Client: My target is a DUF2087 domain-containing protein from Cohnella, with this sequence: MNKFEERFPVTDRERSDLIQRFFPKGPDGPLSHIPKKEKRKLVVLRHLADTFEPGKRYTEKEVNEALKARFEDHATLRRNLIDYRFMDREPNGSHYWLRTTDAAERGEPERG

The starting design is a 77-residue minibinder: SEEEEKEIEALKQELFQLLAEAKSAKEETLMAQMWEDFVDFIEKNAGELSLKEIVEKYKAFVKFMKKFAEEFNAANQ

Predicted structure:
């Protein structure tokens, strides 16, 4: 869980309902639209981010191809994934990857 | 009450069914957006609405969505 998600806690039931509403053909299918409210947007973006492999580096083309299967405006999705810290990229945009999960998938801070 | 909460859940399942049966991406997107706006209305007014009133709002919304789907598909033939 990243710092944006910590501001908008969501129960497992709420998450399930949101995913069903925004992915009406199933959780692996197309996104109907990008949510207006930030809490809902973060749930959608987390769901999309979780389809990428941790530790794998992607080219921009590979990210675009994955996101085009989910939504026509894949550039907006890609930008949101970066802006909300689900993914990182090199400054020149050559490669993308999931934010590290060394502490846990939940985004809990390491003790230390 | 539990009966009202179960009724709301049943009405939500009707809405999920309508979304799943949408015949075009345009219809689906419009229905999903209207449902998002409806939920916003319910959440904004939750402190002022009884559970019974929320049930009635859901019933009206389901009826509206069914009519929308019929009219949308007729207009886009």
């Amino acid at each position: 869980m990243n710092k944006f998600e910590e501001r908008f806690p969501v129960t497992d039931r709420e998450r399930s309902d949101l995913i069903q509403r925004f992915f009406p053909k199933g959780p692996d299918g197309p996104l109907s639209h990008i949510p207006k409210k930030e809490k809902r947007k973060l749930v959608v973006l987390r769901h999309l981010a979780d389809t990428f492999e941790p530790g794998k580096r992607y080219t921009e083309k590979e990210v675009n191809e994955a996101l085009k299967a989910r939504f026509e405006d894949h550039a907006t999705l890609r930008r949101n994934l970066i802006d909300y810290r689900f993914m990182d990229r090199e400054p020149n945009g050559s490669h993308y990857w999931l934010r590290t999960t060394d502490a846990a998938e939940r985004g809990e801070p390491e003790r230390g | 009450s539990e009966e009202e909460e179960k009724e709301i859940e049943a009405l939500k399942q009707e809405l999920f069914q309508l979304l799943a049966e949408a015949k075009s991406a345009k219809e689906e997107t419009l229905m999903a957006q209207m449902w998002e706006d409806f939920v916003d209305f319910i959440e904004k007014n939750a402190g002022e609405l009884s559970l019974k009133e929320i049930v009635e709002k859901y019933k009206a919304f389901v009826k509206f969505m069914k009519k929308f789907a019929e009219e949308f598909n007729a207009a886009n033939q």

How does it sit?

Consultant: The structures and outcomes here are all computed, not measured, with each effect coming from a comparison of modelled interfaces. Two binder helices meet the target. On the first, Lys12 pairs with target Asp17, Phe16 rests on target Gln20 and Arg21, and Leu19 lies against target Pro24. On the second, Glu28, Thr29 and Gln33 meet target loop residues, Trp35 and Val39 cover target Arg21, and Glu36, Asp40 and Glu43 form salt bridges with target Arg40.

Client: What does Q33M do?

Consultant: It is expected to reduce affinity. Binder Gln33 lies against target His33, whereas with methionine the model finds no reliable placement for the binder. The polar amide may suit this spot better than a thioether.

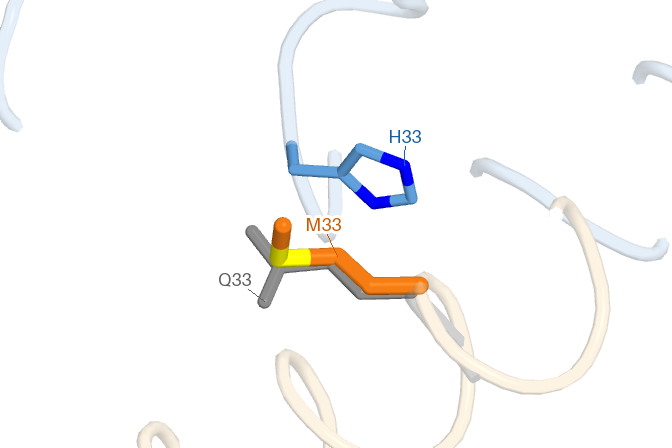
Q33M beside target His33, with the old side chain gray, the new one orange and target residues blue. In every panel, a dashed line is a polar contact in that particular model; the text goes by what most predictions agree on, which may be fewer bonds.

Client: And E28M?

Consultant: Predicted affinity increases greatly. Binder Glu28 touches target Pro24 and forms a salt bridge with Lys25. Methionine gives up the charge pair but nestles against target Pro24, Lys25, Pro30 and Ser32. A flexible nonpolar chain probably gains more from this surface than glutamate does from an exposed salt bridge. This mutant becomes the baseline.

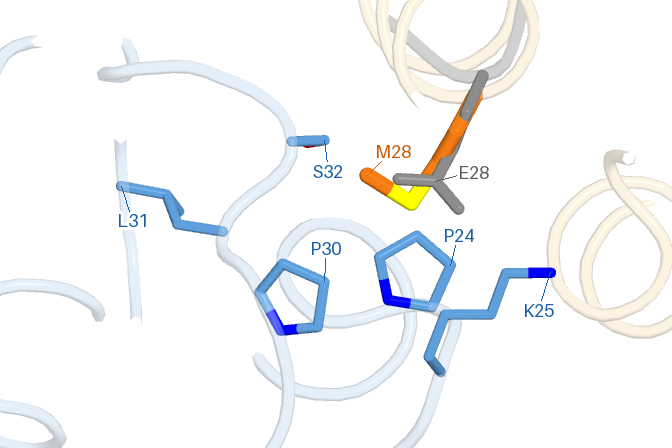
E28M among target Pro24, Lys25, Pro30, Leu31 and Ser32.

Client: What about T29S?

Consultant: Predicted affinity is essentially unchanged. Both side chains hydrogen-bond to the backbone of target Ser32. Serine loses threonine's additional packing there, while binder Glu36 gains some against target Arg40. The methyl group seems dispensable, and the baseline keeps threonine.

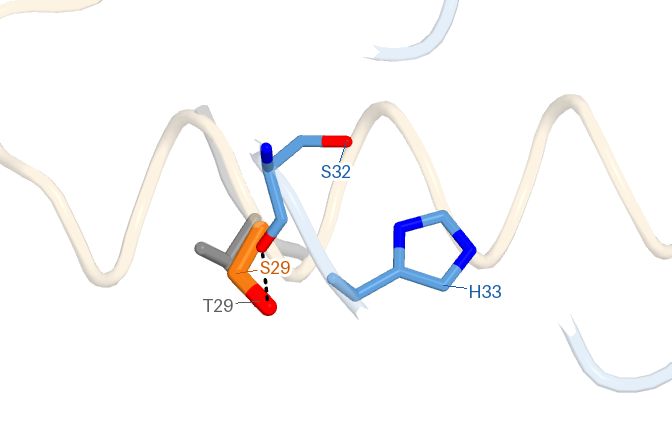
T29S near target Ser32 and His33.

Client: How does A25P+T29S+W35Y compare?

Consultant: It outperforms the baseline in silico and replaces it. Neither alanine nor proline at binder position 25 makes a lasting target contact, Ser29 keeps the hydrogen bond to the target backbone, and Tyr35 lies on target Arg21 as tryptophan does. T29S alone is neutral, which points toward the other substitutions or the combination, but the contacts don't explain the gain.

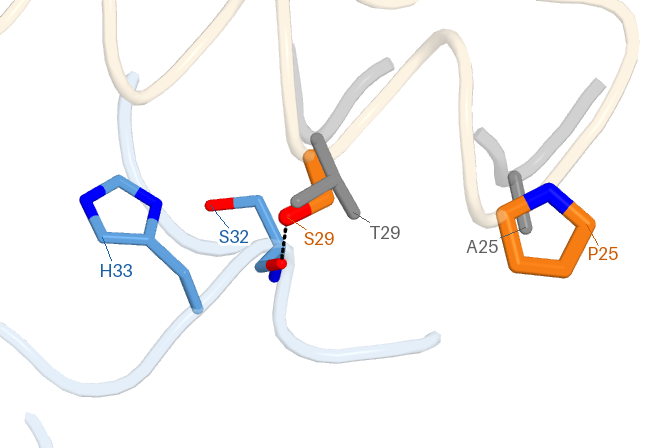
T29S and A25P, with target Ser32 and His33.

Client: What happens with S29A+E36R?

Consultant: The mutant is expected to be a much weaker binder, and it docks differently. Binder Ser29 loses its hydrogen bond. Binder Glu36 normally hydrogen-bonds to target His33, pairs with Arg40 and touches Phe22 and Lys36, but arginine holds none of these. Repulsion from this basic patch is plausible, though the substitutions aren't separated.

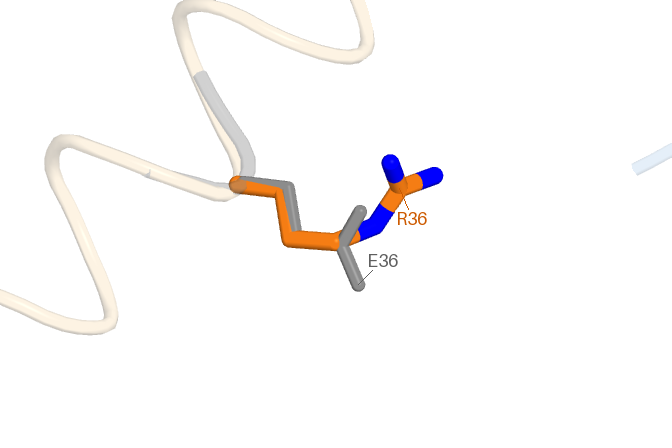
E36R, with the old binder laid onto the new pose and no target residue close enough to draw.

Client: What is the effect of F16I?

Consultant: It performs about the same in silico. Isoleucine keeps phenylalanine's contacts with target Gln20 and Arg21 and also reaches Pro24. Nonpolar bulk apparently serves here without an aromatic ring. The baseline retains Phe16.

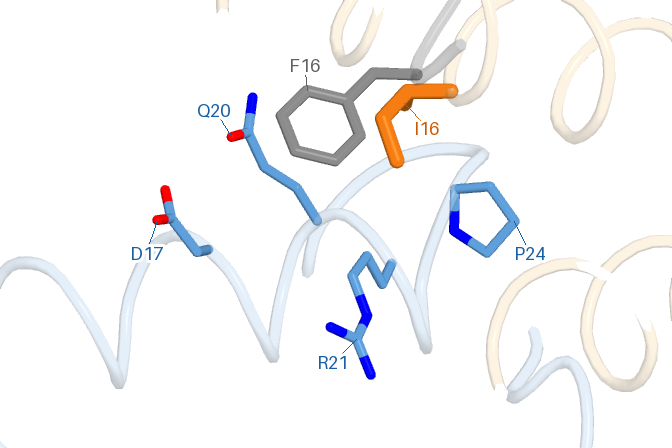
F16I near target Asp17, Gln20, Arg21 and Pro24.

Client: And K12Q+E43I?

Consultant: Predicted affinity decreases sharply. Binder Lys12 pairs with target Asp17, and binder Glu43 with target Arg40. Glutamine makes no persistent contact, and isoleucine only grazes Arg40. The lost charge pairing is the likely cause, but either substitution could account for most of it.

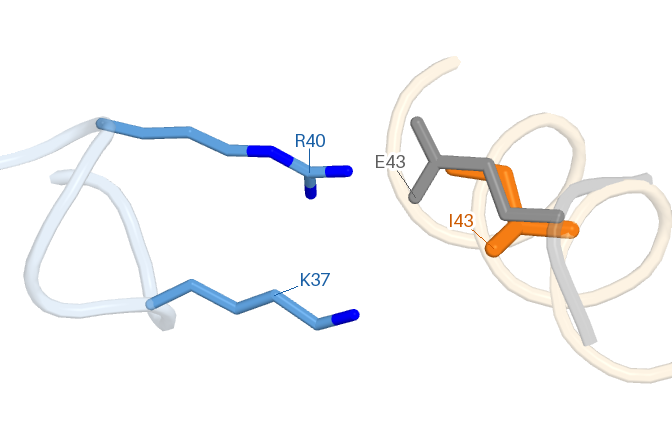
E43I beside target Lys37 and Arg40.

Client: How does M28L fare?

Consultant: It is far less likely to bind, by the model. Leucine still touches target Pro24 and Ser32 but loses methionine's contacts with Lys25 and Pro30, and new packing between binder Asp40 and target Lys37 doesn't compensate. Being nonpolar is apparently not enough: the longer, unbranched methionine seems to fit this loop better.

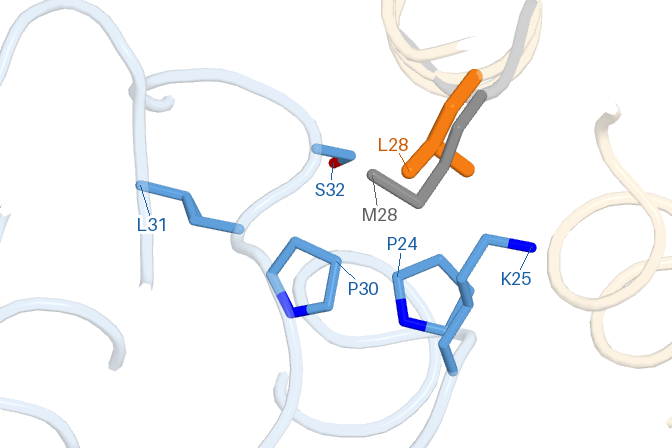
M28L among target Pro24, Lys25, Pro30, Leu31 and Ser32.

Client: What about F16T+D40W?

Consultant: This pair is expected to reduce affinity greatly, and no dependable pose emerges. Threonine offers less nonpolar surface to target Gln20 and Arg21 than binder Phe16, while tryptophan cannot replace binder Asp40's salt bridges to target Lys37 and Arg40. Either could be responsible.

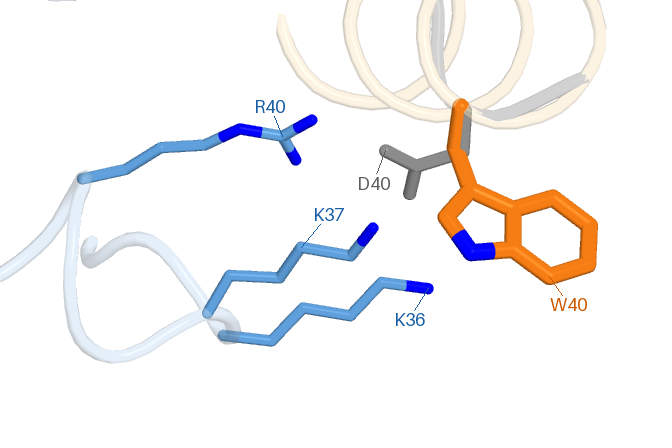
D40W laid onto the earlier design's pose, with target Lys36, Lys37 and Arg40.

Client: What does P25L do?

Consultant: It underperforms by a wide margin in silico. Binder Pro25 has no stable target contact, while leucine reaches target Pro30, so an added contact is no guarantee of improvement. Perhaps the larger side chain disturbs how the start of the second helix sits, but the contacts don't show why.

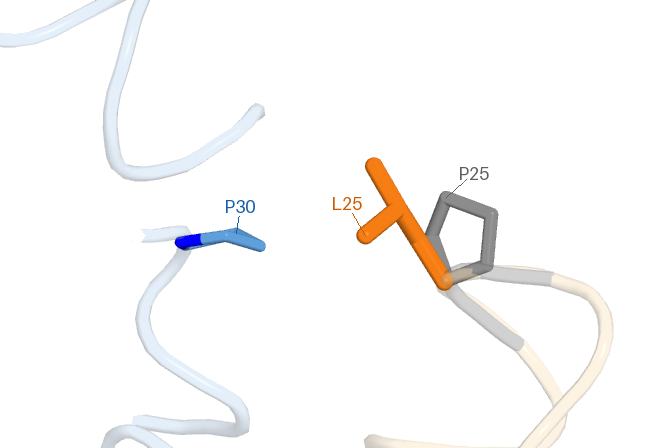
P25L next to target Pro30.

Client: And L19K+E21V?

Consultant: Predicted affinity falls steeply, and the binder's position becomes uncertain. In the baseline, binder Leu19 rests on target Pro24 and binder Glu21 just brushes target Lys25. Lysine brings charge to a nonpolar contact, and valine removes an acid while favoring helices less. Their effects can't be told apart.

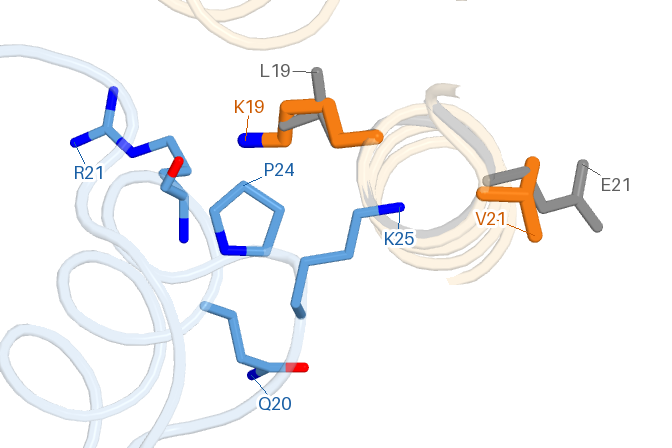
L19K+E21V laid onto the earlier design's pose, with target Gln20, Arg21, Pro24 and Lys25.

Client: What about L19I?

Consultant: It is expected to be a far weaker binder. Isoleucine touches target Pro24 just as leucine does, so the contacts offer no explanation. Branching close to the backbone may alter the fit or strain the binder's first helix.

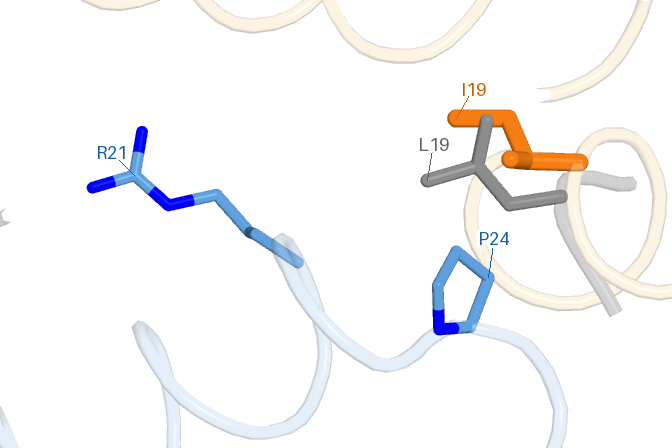
L19I beside target Arg21 and Pro24.

Client: How does F16I+A32S compare?

Consultant: It is expected to enhance affinity, and becomes the baseline. Binder Ala32 only skims the target, whereas serine packs against and hydrogen-bonds to target Ser32 and His33. Binder Ile16 again adds target Pro24 to its contacts. Since F16I alone is neutral, the new hydroxyl probably drives the gain, possibly with isoleucine's help.

The surroundings adjust too. Binder Gln13 gains a hydrogen bond to target Gln20, and binder Ala20 and Glu36 gain packing on target Pro24 and His33, respectively. Binder Ala22 and Ser29 lose their hydrogen bonds to the target, and binder Met28 leaves target Pro30.

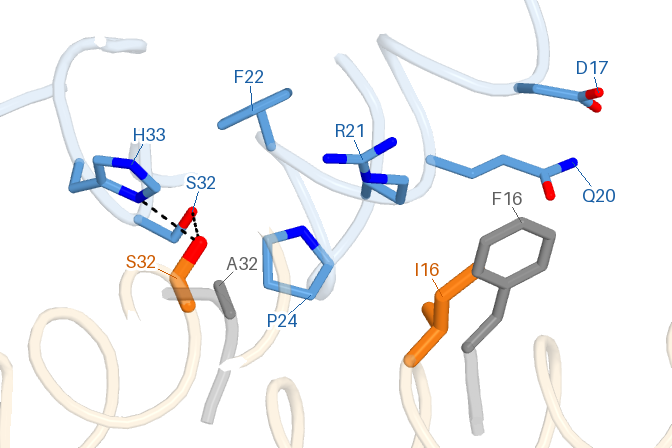
F16I+A32S with target Gln20, Arg21, Pro24, Ser32 and His33.

Client: What happens with E36M?

Consultant: Predicted affinity decreases greatly. Binder Glu36 pairs with target Arg40 and hydrogen-bonds to His33 and the backbone of Lys36 and Lys37. Methionine lies against target Arg21, Phe22 and Arg40 but supplies none of those bonds. Binder Ser32 also loses packing, and binder Asp37 loses its salt bridge to target Lys36. The carboxylate appears to anchor this whole polar network.

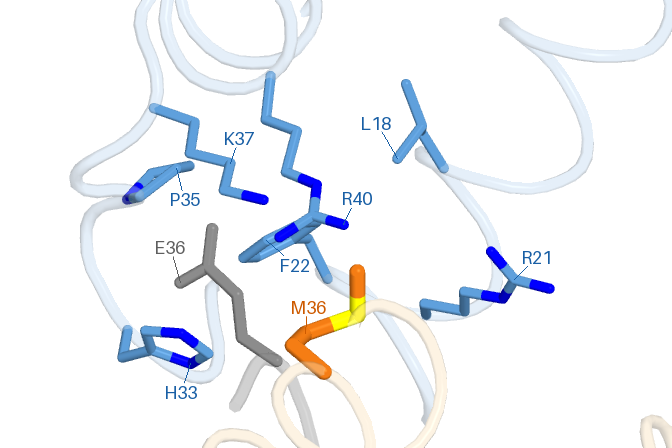
E36M among target Arg21, Phe22, His33, Pro35, Lys37 and Arg40.

Client: And A20P+D40A?

Consultant: The mutant is much less likely to bind, by the model, and adopts another pose. Binder Ala20 touches target Pro24 and makes a backbone hydrogen bond to Lys25, while binder Asp40 pairs with target Lys37 and Arg40. Neither replacement keeps a regular contact. Proline may distort the helix and alanine removes a charge, so both are suspects.

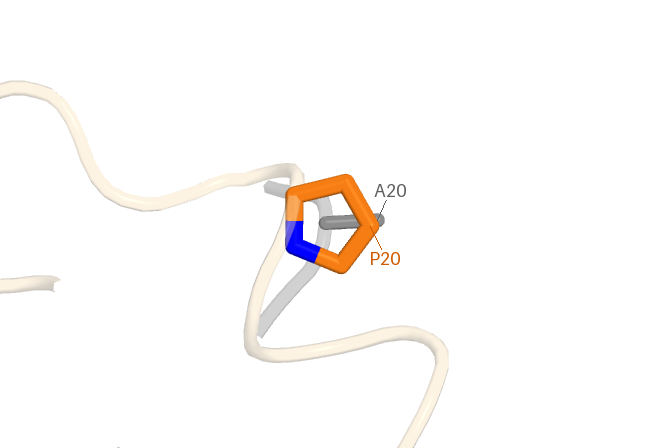
A20P, with the old binder laid onto the new pose and no target residue near enough to show.

Client: What about S29D+Q33H+D37K?

Consultant: It underperforms heavily in silico, with no trustworthy pose. In the baseline, binder Ser29 lightly touches target Ser32 and His33, binder Gln33 rests on His33, and binder Asp37 pairs with target Lys36. Turning that pair into facing lysines could be costly, but the other substitutions may contribute.

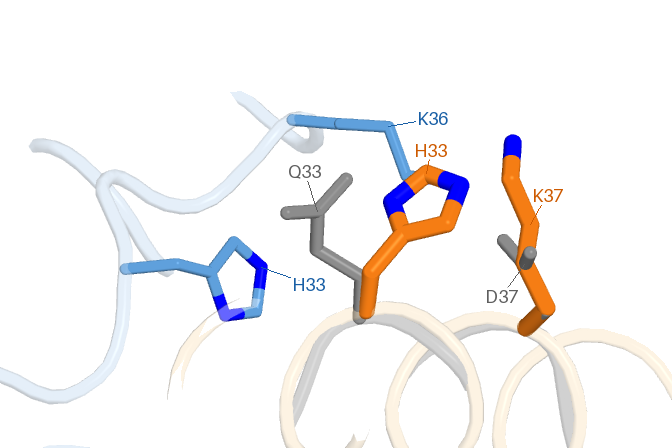
Q33H and D37K laid onto the earlier design's pose, with target His33 and Lys36.

Client: How does M28K+S32Q+Q33Y fare?

Consultant: Predicted affinity drops a long way, and the model cannot place the binder with confidence. Lysine puts positive charge where binder Met28 meets target Pro24 and Lys25. Glutamine and tyrosine add bulk where binder Ser32 and Gln33 fit against target His33. Repulsion and crowding are both plausible, and no single substitution can be blamed.

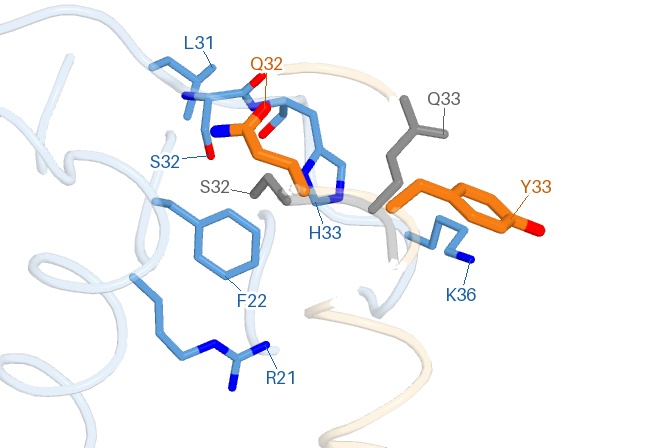
S32Q and Q33Y laid onto the earlier design's pose, with target Arg21, Phe22, Ser32, His33 and Lys36.

Client: And Y35F?

Consultant: It is expected to leave affinity about the same, so the baseline keeps tyrosine. Both rings lie on target Arg21, suggesting the hydroxyl adds little. Nearby, binder Met28 trades contact with target Lys25 for Pro30.

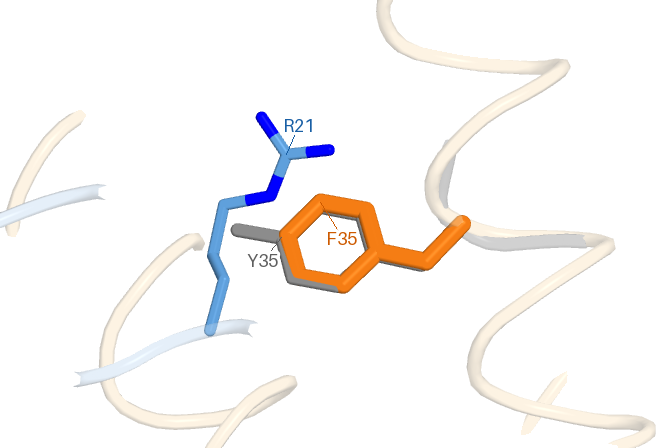
Y35F against target Arg21.

Client: Which design is best overall?

Consultant: The one carrying F16I+A25P+E28M+T29S+A32S+W35Y. It is expected to be a far stronger binder than the starting design, and its interface is modelled with confidence.

Its sequence is: SEEEEKEIEALKQELIQLLAEAKSPKEMSLMSQMYEDFVDFIEKNAGELSLKEIVEKYKAFVKFMKKFAEEFNAANQ

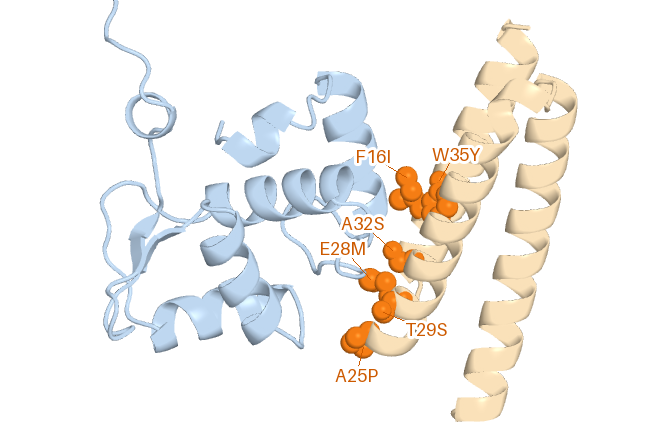
The final complex, with the target pale blue, the binder pale orange and side chains that differ from the start as orange spheres.

Client: So what does this target want from a binder?

Consultant: The predictions favor acids facing its basic patch. Binder Glu36 has the clearest support, bridging target Arg40, His33 and the loop backbone. Binder Asp37, Asp40 and Glu43 pair with target Lys36, Lys37 and Arg40, though the evidence for them comes only from combined substitutions.

Around target Pro24, they favor precise nonpolar shapes: methionine at binder position 28 and leucine at 19. Beside target Ser32 and His33, they favor a small hydrogen-bonding serine at binder position 32 and glutamine at 33. Target Arg21 allows more freedom, accepting isoleucine or phenylalanine at binder position 16 and tyrosine or phenylalanine at 35.

They argue against removing or reversing those acidic charges, putting leucine at binder position 25, and assuming that similar nonpolar residues are interchangeable at 19 or 28.